Scientist: The target is catechol 2,3-dioxygenase from Actinomycetes: MKLHHVQISMPAGAEDEARRFYGDALGLREVQKPPSLVGRGGCWFRAYDGDVIVAEIHLGVDSPFRPANKAHPGLVCESLDELEAVAERIERGTYEVSWAERDTFEGYARFHARDGFGNRIEVMTPTE

The starting binder is a nanobody, numbered sequentially along its chain: EVQLVESGGGLVQAGGSLRLSCVASGITISGHFMAWYRQPPGNERDWVATINKVATRYADSVKGRFTVSRDNAKNTLYLQMNSLEPEDTATYYCWDAETQIWGQGTLVTVSS

Co-folded model of the target and the binder:
């Protein structure tokens, strides 16, 4: 079996803030929700390798909203240069990037960031 | 023991202002990712505002009326609420991301 998507909770009516983090800062591409689901609020994002969908994140409205304590997606990029470029773009969006765990996962370099709501995201690359 | 204690809630007429305080003890909150949430009576808890080292962010419903700030010397997070509307009636909670601790809440009632 394969992972199709990860759902992350967001507050109602905050889609523009979600787009600023997951679209603009993180660099994922927003996609339209199926017509049957459009009325639920939220927004969907994809990562691509060429034309192939390689990851999908669904920001879904949850009530009551609260950030997850530990649950977060981990995304893989192709190189240390790309990892650093993504981190810099996130910081330019005035989000924080943490390198505190950069070297604590053997075989990878990584950073953590938080979206505007407090949800964590992890971005990493192999260091071989 | 790590605690967050909100205060400053009360009854206010529409158009009025209040400042909420969230005093931290057992930790130093300088540089922490922190947020204000609110829970209207009988409803779900909603995001209000976020502060990190570099920026503040606001829900669309409060943008331009509310301001989050931090006084490191007093170890206190503030929420300045201006131009209050009846829809702002809620229990307001502060939250610290690094400790995952919530305060007990402070009630704000906005009368028309």
């Amino acid at each position: 079996m394969k992972l199709h998507h990860v759902q992350i909770s967001m507050p109602a009516g905050a889609e523009d803030e979600a787009r600023r983090f997951y679209g603009d800062a993180l660099g994922l591409r927003e996609v339209q929700k199926p017509p049957s689901l459009v009325g639920r609020g939220g927004c969907w994002f994809r990562a691509y390798d060429g034309d192939v969908i390689v990851a999908e994140i669904h920001l879904g409205v949850d009530s009551p909203f609260r950030p997850a304590n530990k649950a977060h997606p981990g995304l893989v990029c192709e190189s240390l240069d790309e990892l650093e470029a993504v981190a810099e773009r996130i910081e330019r969006g005035t989000y924080e990037v943490s390198w505190a765990e950069r070297d604590t996962f053997e075989g990878y370099a990584r950073f953590h960031a938080r979206d505007g709501f407090g949800n964590r995201i992890e971005v990493m690359t192999p260091t071989e | 023991e790590v605690q967050l204690v909100e205060s400053g809630g009360g009854l206010v007429q529409a158009g009025g202002s209040l400042r909420l305080s969230c005093v931290a003890s057992g930790i130093t909150i300088s540089g922490h990712f922190m947020a204000w949430y609110r829970q209207p009576p009988g409803n779900e808890r909603d995001w209000v505002a976020t502060i990190n080292k570099v920026a503040t962010r606001y829900a669309d419903s409060v943008k331009g009326r509310f301001t989050v700030s931090r006084d490191n010397a007093k170890n206190t997070l503030y929420l300045q609420m201006n131009s209050l509307e009846p829809e702002d009636t809620a229990t307001y909670y502060c939250w610290d991301a690094e400790t995952q601790i919530w305060g007990q809440g402070t009630l704000v009632t906005v009368s028309s």

Where do they meet?

Colleague: Mostly on target loops, including S63 to N69 and G116 to F117, with nearby helix and strand residues such as E17, E96 and R114. The binder uses all three CDRs and some framework. Every structure and outcome here is computed, not measured.

Scientist: Binder T50, in CDR2, hydrogen-bonds to the backbone of target G116. After T50Y, is binding predicted to be more or less avid?

Colleague: Far less avid, it seems. No reliable complex emerges. Tyrosine is probably too bulky for a spot so near the target backbone.

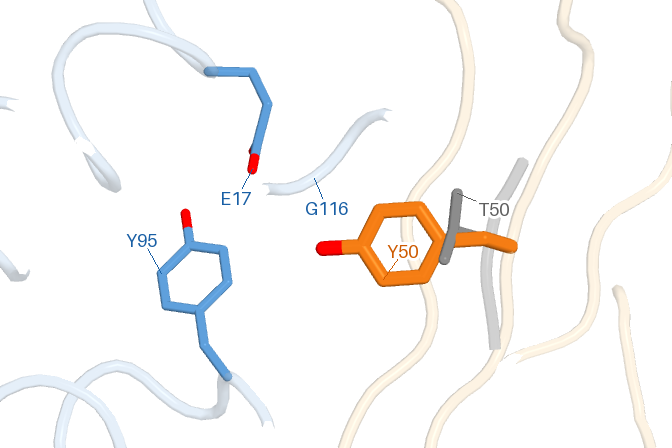
T50Y near target E17, Y95 and G116, with the old side chain gray, the new one orange and the target's residues blue. Dashes in these pictures mark polar contacts in a single prediction; the description keeps to bonds found in a majority of the models.

Scientist: Binder F33, in CDR1, lies against target R114, F117 and G118. Does F33L make a better or worse binder?

Colleague: A worse one, by prediction. Leucine reaches only R114, presumably lacking the ring's broad face. The starting design remains our baseline, the best so far.

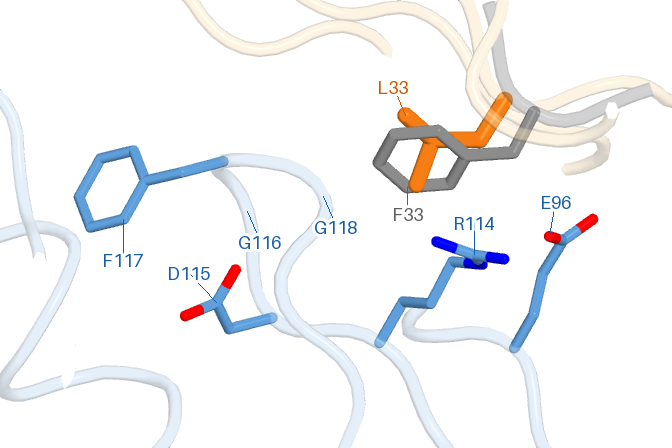
F33L with target E96 and R114 to G118.

Scientist: Binder A55, in CDR2, touches target T94. How is predicted binding affected by A55N?

Colleague: It isn't, really. Asparagine keeps the contact and adds a hydrogen bond to T94, which may only replace one to water. We keep alanine.

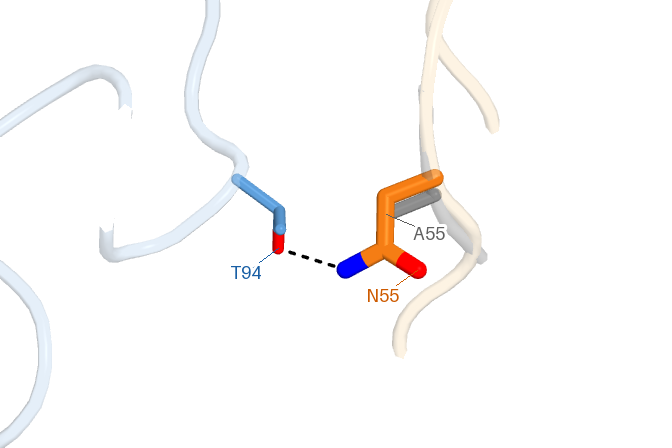
A55N beside target T94.

Scientist: Binder R57, in CDR2, salt-bridges to target E17, rests on Y95, and hydrogen-bonds to T94 and the backbone of G93 and T94. With R57W, is binding predicted to drop?

Colleague: Yes, it is. The docking becomes uncertain. A rigid, neutral ring probably cannot serve that scattered set of polar partners.

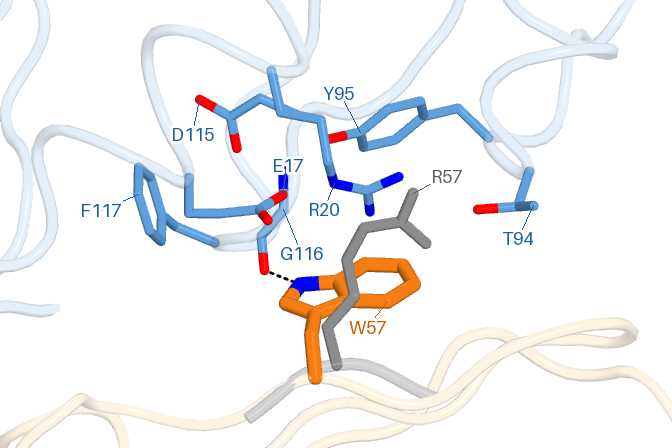
R57W among target residues including E17, T94 and Y95.

Scientist: How would you describe the impact of F33Q, replacing the ring on target R114, F117 and G118?

Colleague: Strongly negative, the prediction says. There is no dependable pose, and a flexible, polar amide is likely a poor substitute for flat, nonpolar packing.

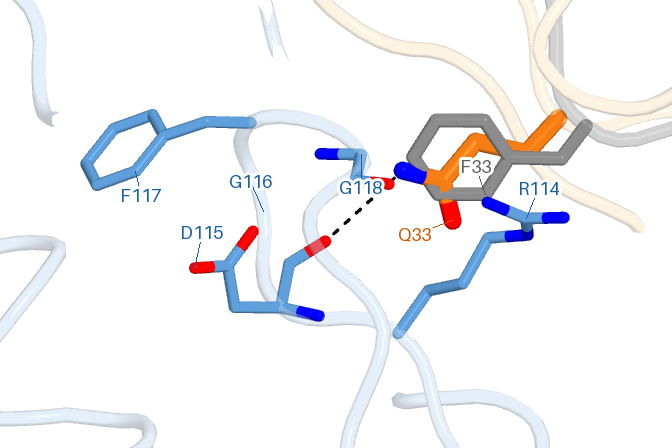
F33Q with target R114 to G118.

Scientist: Binder N52, in CDR2, leans on target E96. After N52T, is binding more or less avid?

Colleague: Apparently neither; predicted binding looks unchanged. Threonine also leans on E96, so either small polar residue seems adequate. N52 stays.

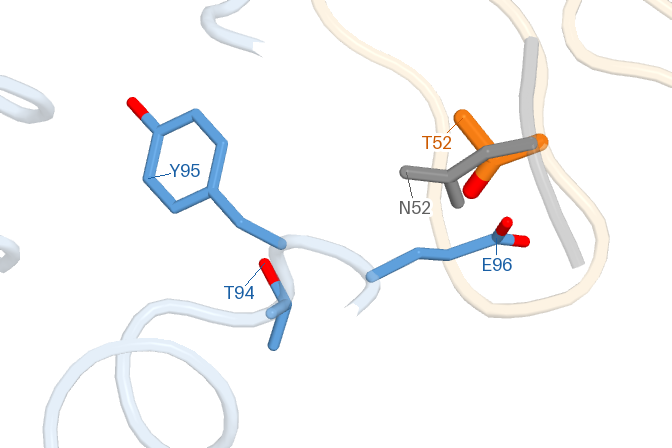
N52T near target T94, Y95 and E96.

Scientist: F33Y adds a hydroxyl to the ring covering target R114, F117 and G118. Better binder or worse?

Colleague: A much worse one is expected, with no convincing placement. The hydroxyl may lack room or a hydrogen-bond partner.

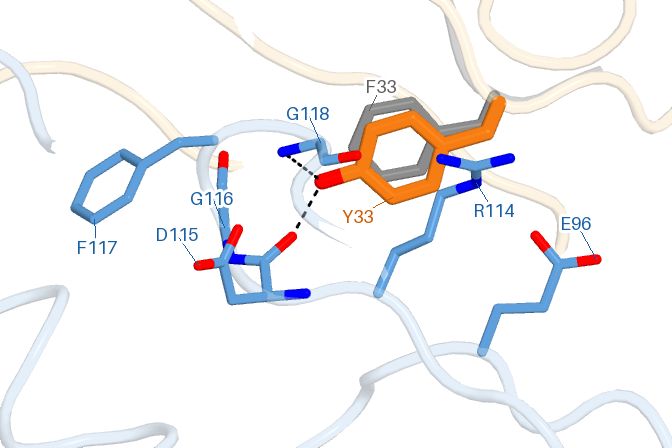
F33Y with target E96 and R114 to G118.

Scientist: Binder V54, in CDR2, sits against target T94. How is binding affected by V54S?

Colleague: Positively, by prediction, so this becomes the baseline. Serine still touches T94, while binder W95 loses its contact with target G118. The contacts don't explain the gain.

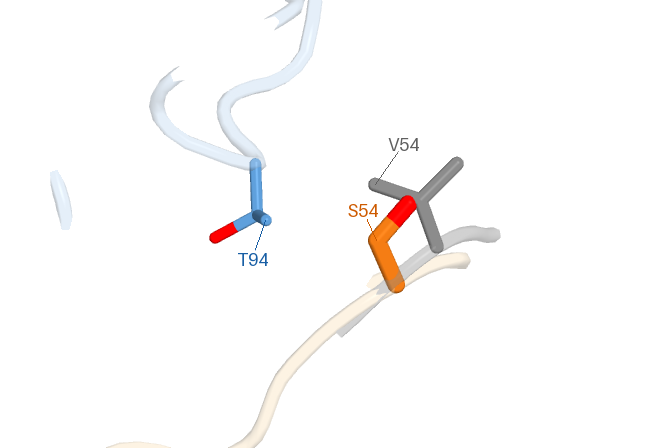
V54S beside target T94.

Scientist: Assume R57K at the residue linking target E17, G93, T94 and Y95. Is binding predicted to drop?

Colleague: No, it's predicted to stay level. Lysine holds G93, T94 and Y95 but loses the E17 salt bridge and the T94 backbone bond. Binder W95 and A97 pick up target G118 and R114, while binder E44 leaves target P64. That salt bridge may be dispensable, though we keep arginine.

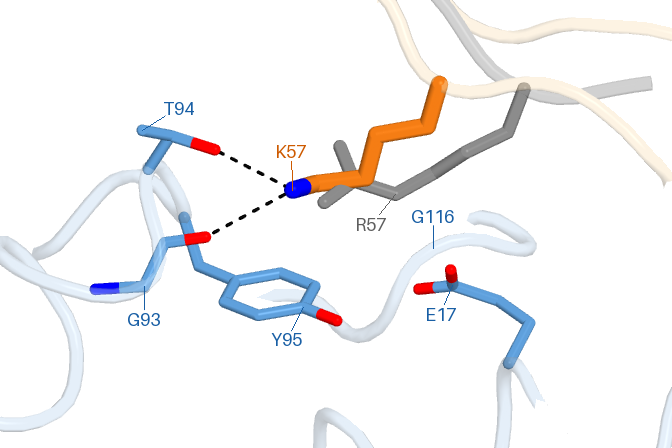
R57K with target E17, G93, T94, Y95 and G116.

Scientist: Binder S54 touches target T94. What is the impact of S54R?

Colleague: Most likely positive, and this predicted gain makes it the baseline. Arginine packs against both T94 and E96. Its reach and positive charge plausibly suit a surface flanked by target E91 and E96.

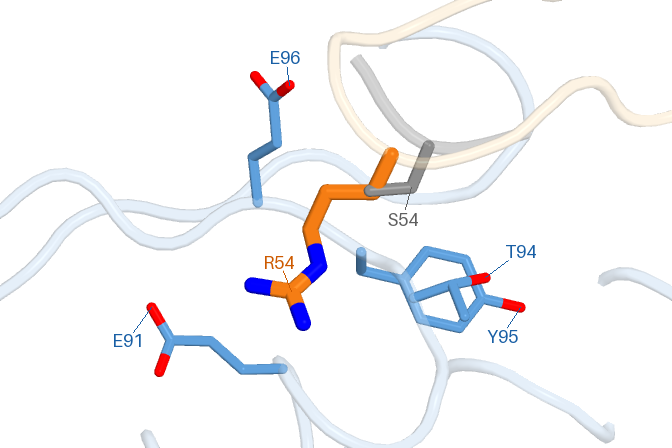
S54R with target E91, T94, Y95 and E96.

Scientist: R54G removes that side chain from target T94 and E96. More or less avid?

Colleague: Much less avid, as modelled. Glycine makes no lasting contact, and neighbouring binder K53 loses its packing and backbone hydrogen bond with target E96. The loop may need a side chain here to stay seated.

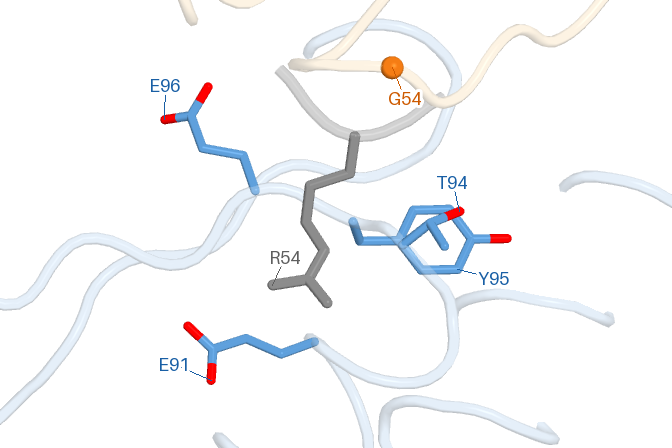
R54G with target E91, T94, Y95 and E96.

Scientist: On this baseline, with F33 still on target R114, F117 and G118, does F33L make a better or worse binder?

Colleague: A far worse one, by prediction. Leucine again touches only R114. Binder R54 gains packing and a backbone hydrogen bond at target E91, but binder R45 nears the like-charged target R66. The lost ring contacts are the likeliest cause.

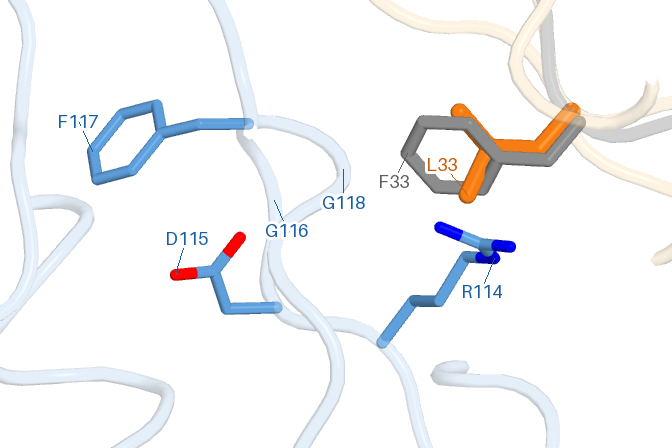
F33L with target R114 to G118.

Scientist: Binder A55 now only grazes target T94. How is binding affected by A55G?

Colleague: Negatively, in the prediction. Glycine has no stable contact, binder R54 touches target E91, and binder R45 again approaches target R66. Since alanine and asparagine both serve, glycine may leave the loop too flexible.

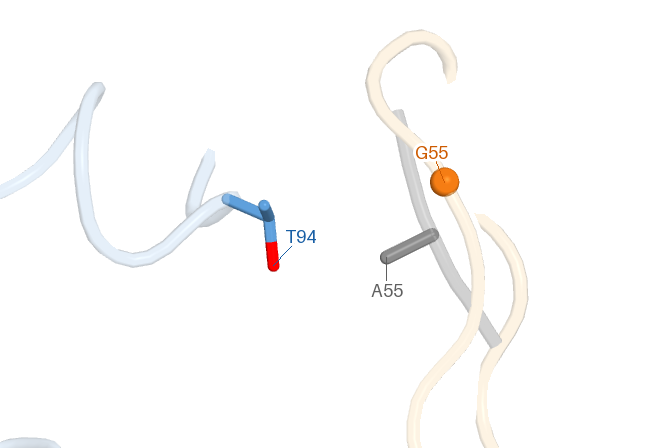
A55G beside target T94.

Scientist: Assume F33R, in place of the ring on target R114, F117 and G118. Is binding predicted to drop?

Colleague: Yes, and steeply. No trustworthy complex forms. Arginine probably loses the ring's packing and puts a positive charge beside R114.

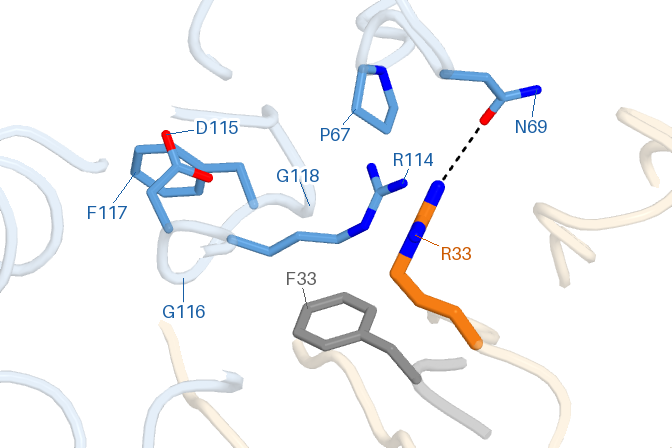
F33R with target P67, N69 and R114 to G118.

Scientist: What about the impact of F33I, a branched hydrophobe replacing that ring on the same three residues?

Colleague: Most likely very negative, with the predicted pose again uncertain. Being nonpolar seems insufficient without the flat shape.

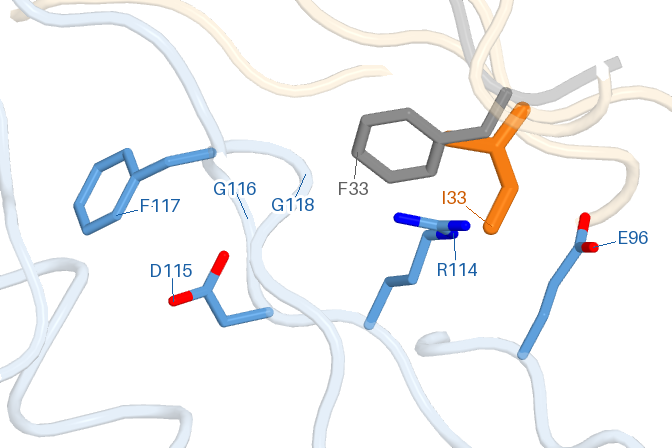
F33I with target E96 and R114 to G118.

Scientist: R54D reverses the charge resting on target T94 and E96. More or less avid?

Colleague: Far less avid, the prediction suggests. Aspartate holds no steady contact, and binder K53 again lets go of E96, though binder R57 gains a hydrogen bond to target Y95. Serine is short too and is tolerated, so repulsion from target E91 and E96 is the likely problem.

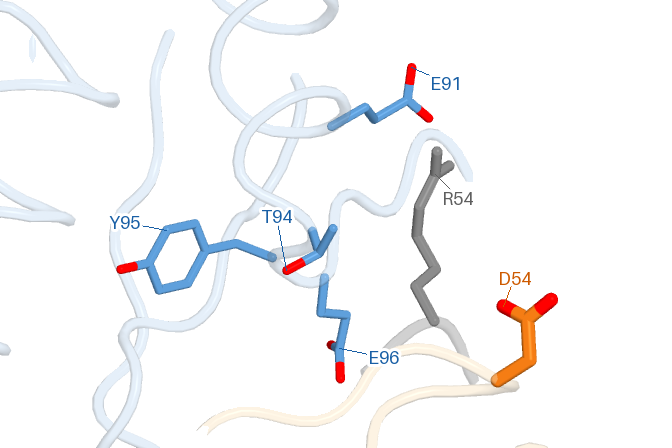
R54D with target E91, T94, Y95 and E96.

Scientist: F33V shrinks the side chain spanning target R114, F117 and G118. Better binder or worse?

Colleague: Predicted to be much worse, without a credible docking. Valine is probably too short to cover that patch.

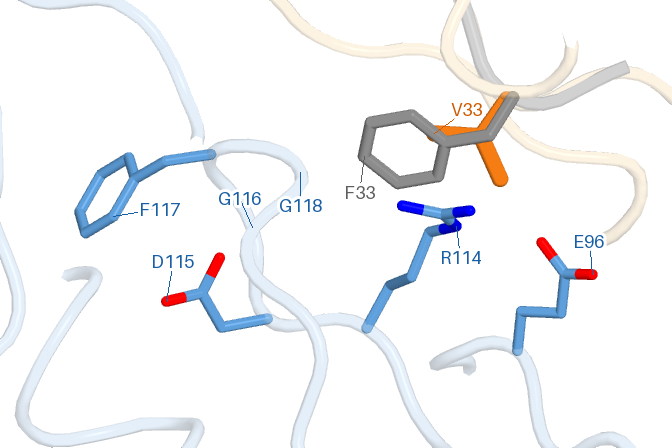
F33V with target E96 and R114 to G118.

Scientist: Binder A97, in CDR3, just brushes target R114. How is binding affected by A97W?

Colleague: Positively, by prediction, giving a new baseline. Tryptophan lies against target R114, G118 and R120 and hydrogen-bonds to the G118 backbone, while binder E98 gains a salt bridge to R114. The indole probably fills unused space, and aromatic faces pair well with arginines.

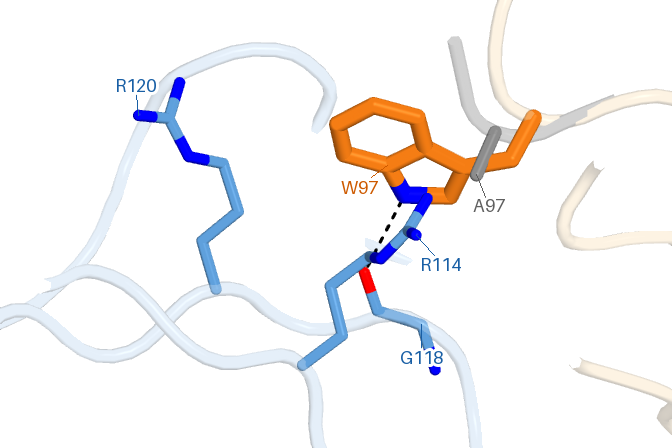
A97W with target R114, G118 and R120.

Scientist: Which design is best overall?

Colleague: The one from that step, carrying V54R+A97W: EVQLVESGGGLVQAGGSLRLSCVASGITISGHFMAWYRQPPGNERDWVATINKRATRYADSVKGRFTVSRDNAKNTLYLQMNSLEPEDTATYYCWDWETQIWGQGTLVTVSS

It is predicted to bind far better than the start, with a confidently modelled interface in which binder R54 now salt-bridges to target E91.

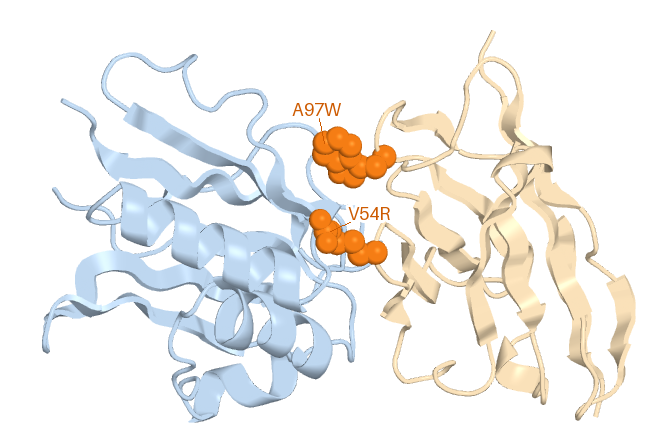
The final complex, with the target pale blue, the binder pale orange and the side chains that differ from the start as orange spheres.

Scientist: So what does this target want from a binder?

Colleague: The predictions favor aromatic packing around target R114 and G118: phenylalanine at binder 33, where every substitute fares worse, and tryptophan at 97. Along target E91 to E96, they favor arginine at binder 54, arginine or lysine at 57, and small side chains at 52 and 55, with threonine at 50 holding the target G116 backbone. Binder framework residues Y37, E44, W47 and W102 also make contact, but their importance is untested. The predictions disfavor bulky rings at 50 or 57, glycine at 54 or 55, and a negative charge at 54.